User: The target is the tRNA-splicing endonuclease (endA) of Methanosarcina mazei, which cuts introns out of precursor tRNAs. Where does this 81-residue minibinder sit on it?

Target sequence: MNLLKTQLKGDRVLAGKEAVAELYKTGYFGRPKDDGLELSLVEAAYLQSRGKLDIELEGKLLGFRAFFEQASLRQQNFELKYIVYKDLKERGYYVQPSAADFRVYPRGSHPGKSAAKIFVHVLSERQPLSVKLLQESVASAENVHKQFILAVVDEESDLTFYEIKSASPKGEMPEPFPAVKADATFLEDRVIAWDAEASGALYSRGFYGKMLDPERLQLSLVESLYLFSRGVIVVRDRKGKIFSFDEFVEKASEIEGSFLRKYSAYKALRDSGHVVKTGFKFGTHFRVYRKVESIEKIPHSEYLVNVIPEDYEFRLPVMSGAVRLANSVRKRMLFAVEKGEEVEYLDIGRVKM

Starting binder: SPEVQQEIQKLAKEIQDLAKRAQEMGDPRAARLVQFLARAIKLFLERLEQTGDELLLELAKRFIERLEERVEKLEQRAQEG

The predicted pose of the binder on its target:
């Protein structure tokens, strides 16, 4: 059988009825139509590169270069989508191009056997990624019980795949705070609780702060506001005057950039039963423990958490670095998205296809 | 105590009214800060209901006065244009 003749028209490649038997029924390429087979541009480029068809535009035969250049003009990010399509096909996946990027069947499945269960979105490492659009895409996939994967193409055309999921982390710590009330003083950039008994209870039972000595507890600013807002501590300035909450927030915000956003995530994580400590040594806002039973046997923390605004745009190299670091220390990487009074979480992890 | 419970309910109502007033001023950033502070004071009042601690009651009243001052400044700015 000679090569199938096809026509480039708009953002599609049209083939005759014989292509249904040769391409669709054997490999599930394209979409059958009344008069033949309709191929996407990435499918047509792939099949052309394998010598399966010829492509004409207005009666002129296009070689691979000429077609590739036409496809690039007709479809945004065509080059990136072709790289990803070709890679997934070479790994043995059945792949359906769509108005979104790709619907992908799990290994061992195809369109005649089951529904596609994977959505793949394609980006260059240089392109920004809106958190708002990402959350919408993840929610859309999860609403129909599908996995969401981001395929990132680097400058050398190597691929990295990320699974992105919504998360609802839950801890196992009991809710009651230690039954204490401690005087504390805001000094420079931290808070010191002075009462030995209260400090010990907050440290050993609540896992707040760090003992400065056997009698005194040092608290971070987010820990301090959390305990102060619950009446567990009372925070004074150097002259002994009790802070109001607005005075505390003003002073803390002068010291810590994005203090209220960081605090919103701190509060949400503590309220859901976690122990929350600084993630500084991991380059993150927090490291988070699902349960801590004893100060003498502190387990490995479960999560690293960075807090971001709802209008955040990921820079993909920065996101990749955070995810890689979390994986290297066997932790999950969560991005806490502040949305008004609530926090929503994205769990981002590297996956192998 | 019935007297303390009645006062706590009065204070909770004042906080809600202040948050509503701030939201009506058309300054979304200022309104979010007022709502944050209002929620923090509300949590403080919840601890008061559990303990009956008079210090917490006096602190809550002080914090509400500060919140009201902030809302009044927002209202003054909105009237001036």
């Amino acid at each position: 059988m000679n090569l199938l003749k096809t026509q480039l028209k708009g953002d599609r490649v049209l083939a005759g009825k014989e292509a249904v038997a040769e391409l669709y029924k054997t490999g599930y390429f394209g979409r059958p139509k009344d008069d033949g087979l309709e191929l996407s541009l990435v499918e047509a480029a792939y099949l052309q590169s394998r010598g399966k068809l010829d492509i004409e535009l207005e009666g002129k035969l296009l070689g691979f270069r000429a077609f590739f250049e036409q496809a690039s003009l007709r479809q945004q990010n065509f080059e990136l989508k072709y790289i990803v399509y070709k890679d997934l096909k070479e790994r043995g996946y059945y792949v359906q191009p769509s108005a979104a990027d790709f619907r992908v069947y799990p290994r061992g499945s195809h369109p005649g056997k089951s529904a596609a269960k994977i959505f793949v979105h394609v980006l260059s490492e240089r392109q920004p990624l809106s958190v708002k659009l990402l959350q919408e895409s993840v929610a859309s996939a999860e609403n129909v019980h599908k996995q969401f994967i981001l395929a990132v193409v680097d400058e050398e055309s190597d691929l990295t795949f990320y699974e992105i999921k919504s998360a609802s982390p839950k801890g196992e710590m009991p809710e009651p705070f230690p039954a204490v009330k401690a005087d504390a003083t805001f000094l420079e950039d931290r808070v010191i609780a002075w009462d030995a008994e209260a400090s010990g209870a907050l440290y050993s039972r609540g896992f707040y702060g760090k003992m400065l000595d056997p009698e005194r507890l040092q608290l971070s600013l987010v820990e301090s506001l959390y305990l102060f807002s619950r009446g567990v501590i009372v925070v004074r300035d150097r002259k002994g005057k009790i802070f109001s909450f607005d005075e505390f927030v003003e002073k803390a915000s002068e010291i810590e950039g994005s203090f209220l956003r960081k605090y919103s995530a701190y509060k949400a994580l503590r309220d859901s039963g976690h122990v929350v400590k600084t993630g500084f040594k991991f380059g993150t806002h927090f490291r988070v423990y699902r349960k801590v039973e004893s100060i003498e046997k502190i387990p490995h923390s479960e999560y690293l958490v960075n807090v971001i605004p709802e209008d955040y745009e990921f820079r993909l190299p920065v996101m990749s670095g955070a995810v890689r670091l979390a994986n290297s220390v066997r932790k999950r990487m969560l991005f806490a998205v502040e949305k008004g009074e609530e926090v929503e979480y994205l769990d981002i992890g590297r996956v192998k296809m | 105590s019935p007297e303390v419970q009645q006062e706590i309910q009065k204070l909770a109502k004042e906080i809600q009214d202040l948050a509503k007033r701030a939201q009506e001023m058309g300054d979304p950033r200022a309104a979010r800060l007022v709502q944050f502070l209002a929620r923090a004071i509300k949590l403080f009042l919840e601890r008061l209901e559990q303990t009956g601690d008079e210090l917490l009651l006096e602190l809550a009243k002080r914090f509400i006065e500060r919140l009201e001052e902030r809302v009044e400044k927002l209202e003054q700015r909105a009237q001036e244009g």

Reply: Every structure and every effect on binding described here comes from computation, with nothing measured. The binder lays its second and third helices over a site made largely of helices and loops. Binder L37, A40, I41, F44 and F63 gather around target F245, while binder F36 rests against target L225, L260 and Y263. Around this hydrophobic centre, binder R39, D53, R66 and R70 form salt bridges with the target.

User: What happens with L43W/K73Q/R77Q?

Reply: This variant is predicted to weaken binding greatly, so the starting design remains the current lead. Binder L43, on helix 2, only grazes target S229, R230 and K267, and binder K73 and R77, on helix 3, make no lasting contact. The variant cannot be placed reliably on the target. A bulky tryptophan may fit poorly among those polar residues, but its effect cannot be separated from the loss of the positive charges.

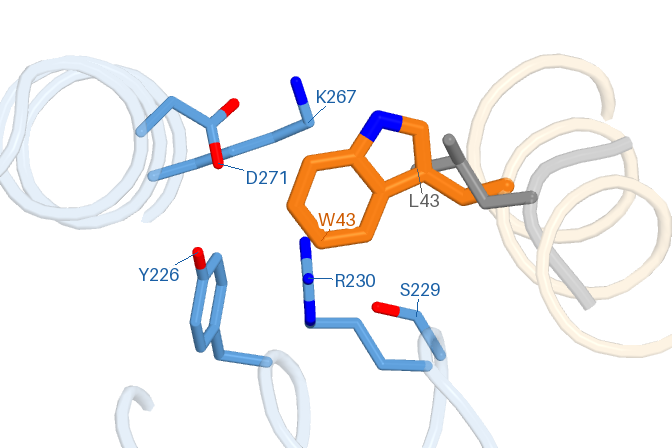
L43W beside target S229, R230, K267 and D271, with the old side chain in gray, the new one in orange and target residues in blue. Only one of the repeated predictions is pictured each time, with dashes for its possible hydrogen bonds; only those that persist from model to model count as bonds in the text.

User: And L37R/R47W/L56T?

Reply: Predicted binding is again much weaker, and the replacements are dropped. In the current lead, binder L37 lies against target F245 and D246, binder R47 against target R230, and binder L56 just brushes target G231. No dependable binding position emerges for the variant. Putting a charge beside the hydrophobic centre is one plausible cause, though any of the three replacements could contribute.

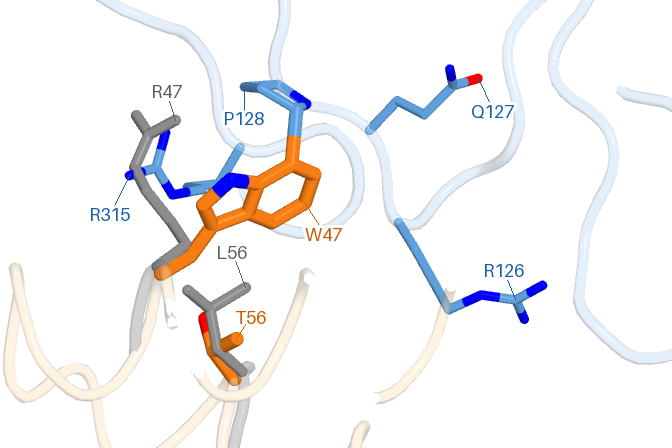
R47W and L56T with target R126, Q127, P128 and R315, the old binder superimposed on the new pose.

User: What does A12L do?

Reply: It leaves predicted binding about the same and is not kept. Position 12 is on binder helix 1, where neither alanine nor leucine holds a contact with the target. A few contacts change elsewhere, with binder F36 replacing R39 against target E341, to no net effect.

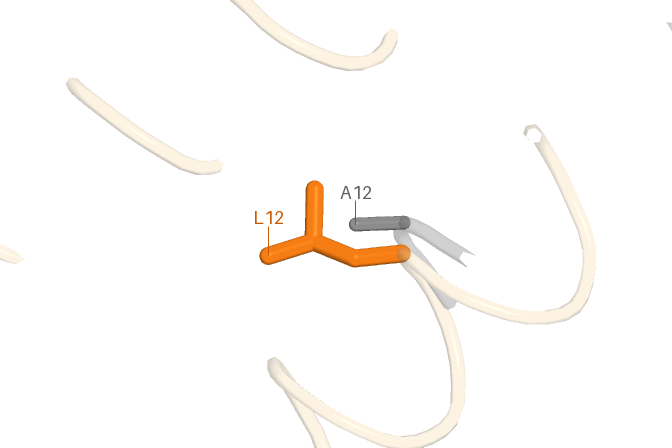
A12L on the binder, with no target residue near enough to draw.

User: How about L55F/K73R?

Reply: The pair is predicted to strengthen binding and becomes the current lead. On helix 3, binder L55 touches target K181, whereas the larger phenylalanine reaches both K181 and I242. Position 73 stays off the target as either lysine or arginine. The added hydrophobic contact is the likelier explanation, although neither replacement is tested alone.

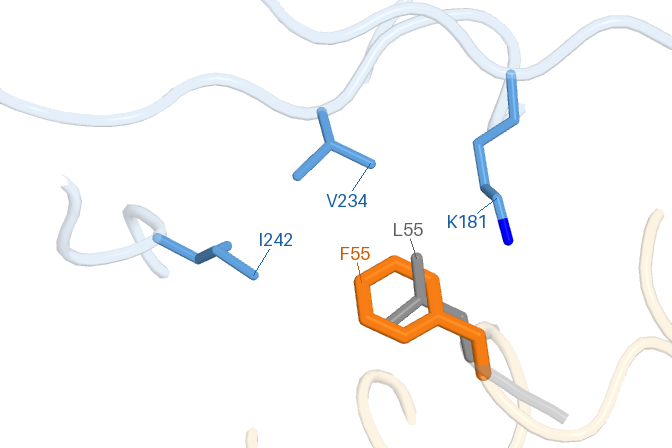
L55F with target K181, V234 and I242.

User: What comes of F63D on that background?

Reply: Weaker binding is predicted, so F63 stays. Its ring, on helix 3, lies against target F228, S244 and F245. Aspartate instead hydrogen bonds to S244 and the backbone of F245 and D246, but gives up F228. The binder also shifts, and among other changes its F36 leaves target L225 and its I41 leaves target F245. The new hydrogen bonds apparently do not repay the lost packing and the cost of taking a charged group out of water.

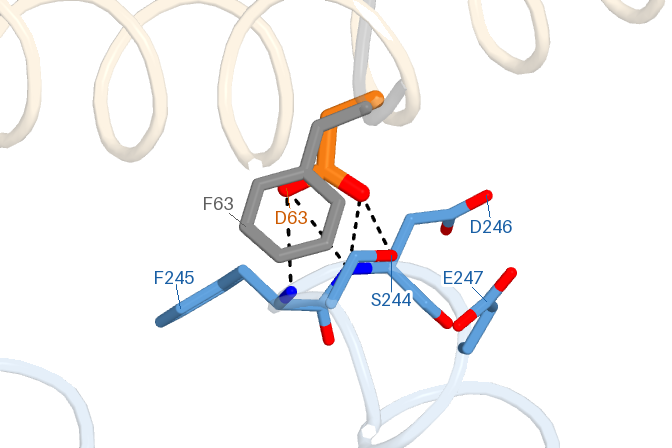
F63D with target S244, F245, D246 and E247, the old binder superimposed on the new pose.

User: And A40I?

Reply: This replacement is predicted to strengthen binding, and it joins L55F/K73R in the current lead. Binder A40, on helix 2, touches only target F245. Isoleucine keeps that contact and extends to target L225 and S229, while binder L37 picks up target V249. The branched side chain probably fills hydrophobic space that alanine leaves empty.

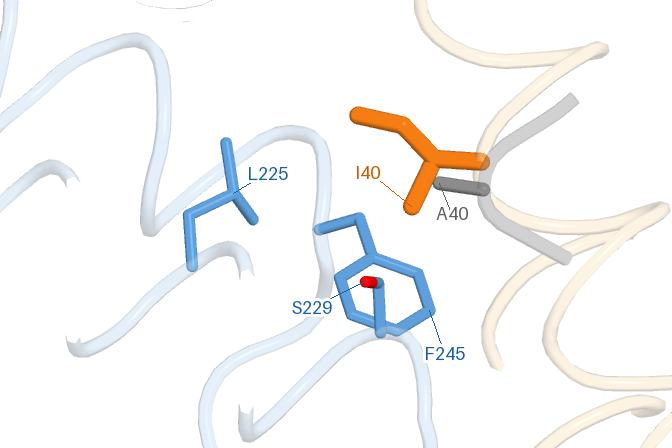
A40I with target L225, S229 and F245.

User: What about R39M/R62Q?

Reply: Predicted binding hardly moves, and the current lead stands. Binder R39, on helix 2, forms a salt bridge with target E341, while methionine leans on target K267 instead. On helix 3, glutamine loses the faint touch of R62 on target I242, and binder R66 also loses its salt bridge to target E247. These charge pairs may be worth little, as is common near water, or the new packing may offset their loss.

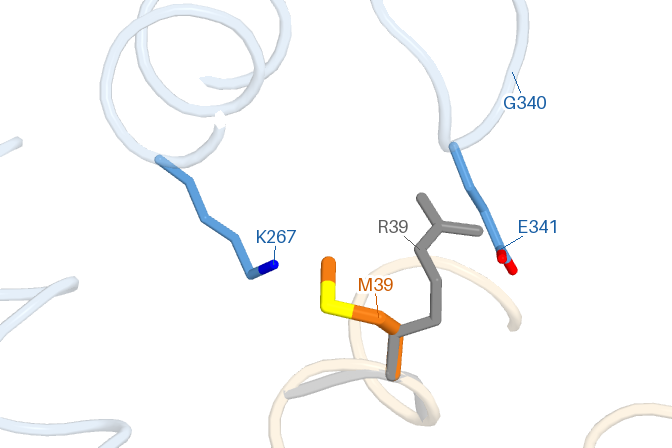
R39M with target K267, G340 and E341.

User: How does R47F fare?

Reply: It is predicted to weaken binding sharply and is discarded. In the current lead, binder R47 on helix 2 lies along target R230, despite their like charges, and hydrogen bonds to the backbone of target F177 and R230. With phenylalanine, the binder's placement is too uncertain to read contacts from. The ring cannot donate hydrogen bonds, which suggests that a well-placed polar group matters here.

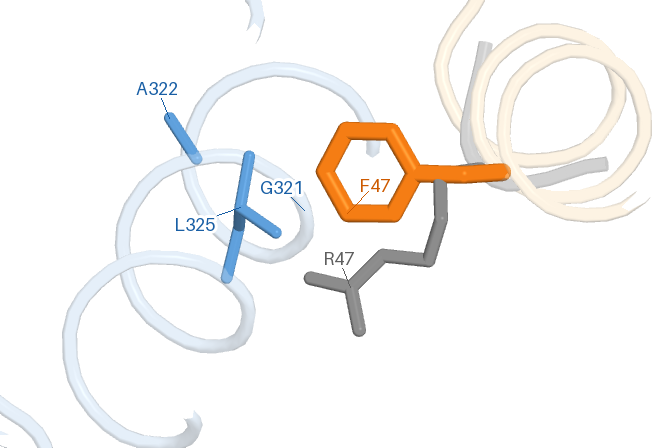
R47F with target G321, A322 and L325, the old binder superimposed on the new pose.

User: What is the effect of E49L?

Reply: Essentially no change in binding is predicted, so E49 remains. Although it belongs to helix 2, this position does not engage the target with either side chain. Elsewhere, binder R62 gains contact with target I242 and binder L43 loses contact with target R230.

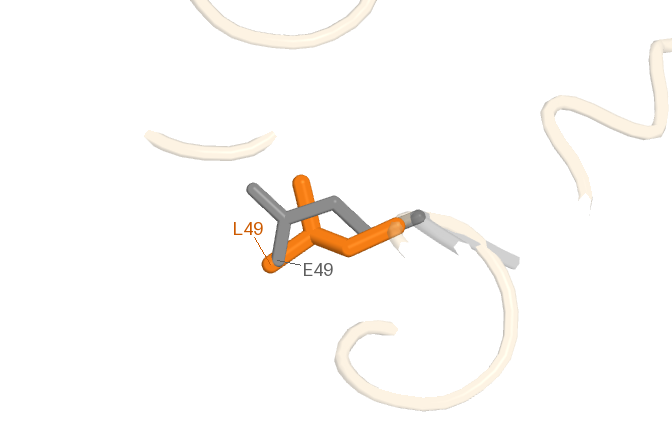
E49L on the binder, with no target residue within drawing range.

User: And V34I/R39M/E65K?

Reply: Together they are predicted to weaken binding, and none is carried forward. Methionine at 39 loses the salt bridge to target E341 but touches both E341 and K267. Binder positions 34, on helix 2, and 65, on helix 3, have no stable target contact before or after. Since R39M is tolerated alongside R62Q, the other replacements or the combination may be responsible, but the contacts do not show how.

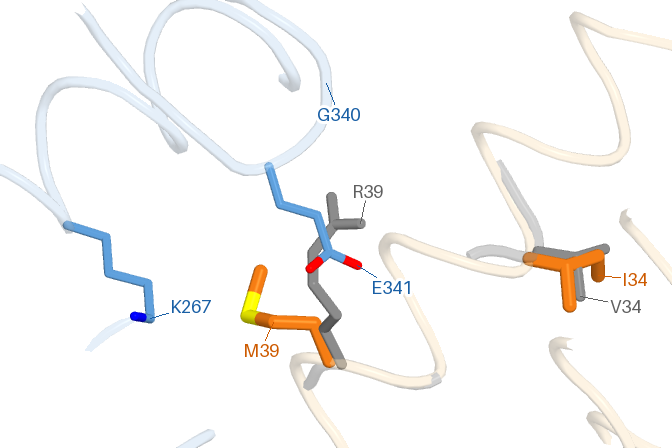
R39M and V34I with target K267, G340 and E341.

User: What does L43E do?

Reply: Stronger binding is predicted, making this variant the current lead. Binder L43 simply rests against target R230, whereas glutamate forms salt bridges with both R230 and K267. Binder F44 also regains a backbone hydrogen bond to target S229, though binder I40 loses touch with that serine. Matching the positive patch seems to outweigh any repulsion from nearby target D271.

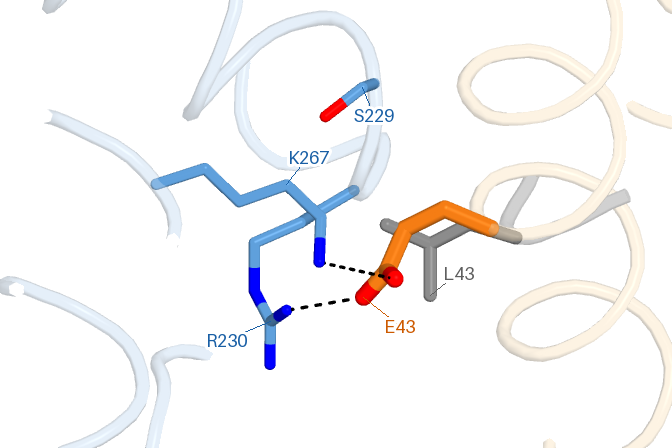
L43E with target S229, R230 and K267.

User: How about Q16E/Q23K?

Reply: The prediction is for much the same binding, so the pair is left out. Both positions are on helix 1 and neither engages the target, before or after. Small gains and losses elsewhere appear to cancel: binder R70 pairs with target E250, for example, while binder I41 leaves target F245.

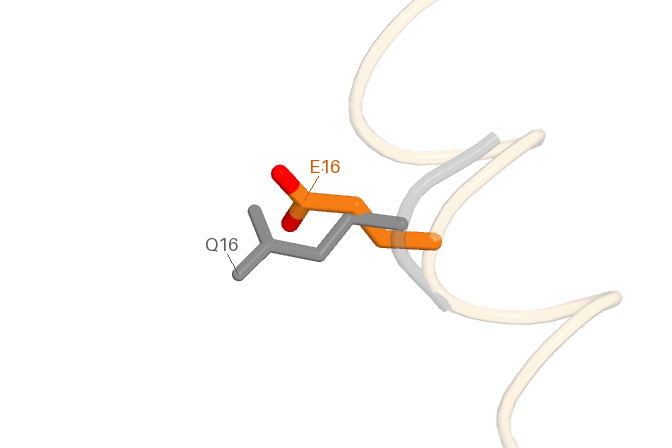
Q16E on the binder, with no target residue close enough to show.

User: What happens with R47Y/R66T?

Reply: Binding is predicted to hold about level, and the current lead is unchanged. Tyrosine loses the backbone hydrogen bonds of binder R47, but still lies against target R230 and hydrogen bonds to it. On helix 3, threonine gives up the salt bridge from R66 to target E247 and touches target S244 and D246. The contrast with R47F suggests that a ring is acceptable at 47 if it carries a suitably placed hydrogen-bonding group, although these variants also differ at 43 and 66.

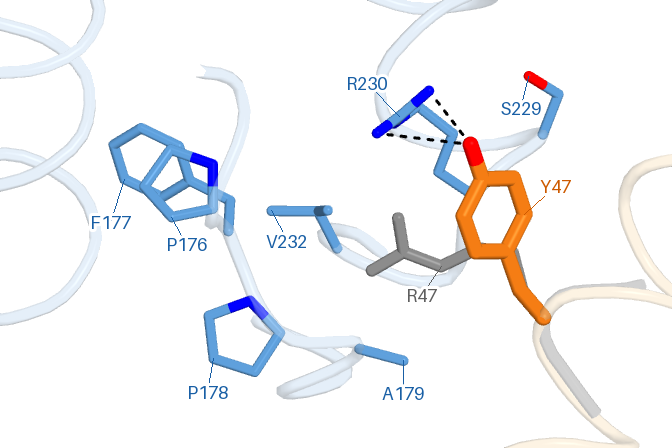
R47Y with target F177, S229, R230 and their neighbours.

User: And E65K/R77Q?

Reply: This variant makes no appreciable difference to predicted binding and is not adopted. Neither helix 3 position holds a target contact with its old or new side chain. That tolerance hints that E65K and R77Q are not the main cause of the earlier losses in variants containing them, without proving V34I or L43W responsible.

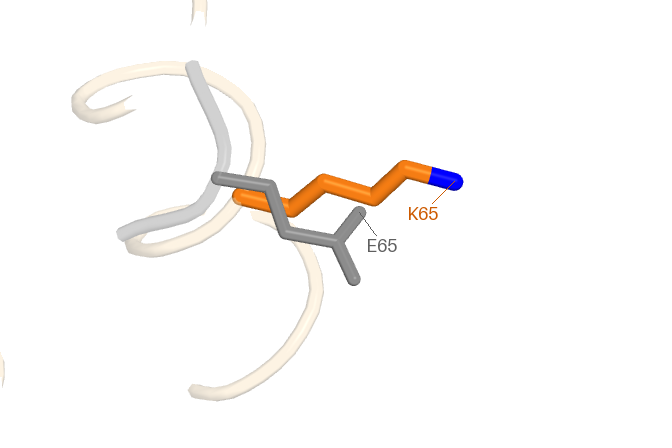
E65K on the binder, with no target residue near enough to appear.

User: Which design comes out best overall?

Reply: It is the one carrying A40I/L43E/L55F/K73R, which is predicted to bind far more strongly than the starting design, with a confidently modelled interface.

Final binder: SPEVQQEIQKLAKEIQDLAKRAQEMGDPRAARLVQFLARIIKEFLERLEQTGDEFLLELAKRFIERLEERVERLEQRAQEG

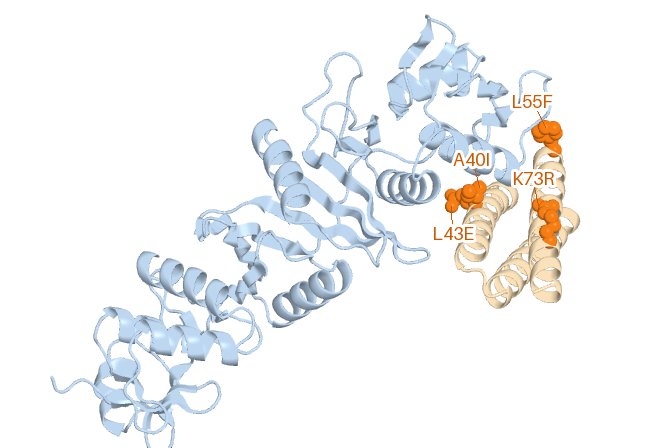
The whole final complex, with the target in pale blue, the binder in pale orange and side chains that differ from the start as orange spheres.

User: So what does this target want from a binder?

Reply: The predictions favor a well-filled hydrophobic centre. Binder L37, I40, I41, F44 and F63 surround target F245, and binder F36 covers target L225, V249, L260 and Y263. Isoleucine does better than alanine at 40, and phenylalanine better than aspartate at 63. Phenylalanine at 55, reaching target I242, probably helps too.

At the rim, they favor glutamate at binder 43, facing target R230 and K267, and a side chain at 47 that can hydrogen bond around target R230, such as arginine or perhaps tyrosine. The salt bridges from binder R39 and R66 appear more negotiable, and variants changed only away from the interface bring no gain. The predictions argue against a charge in the hydrophobic centre, phenylalanine at 47 and, less certainly, tryptophan at 43 or 47.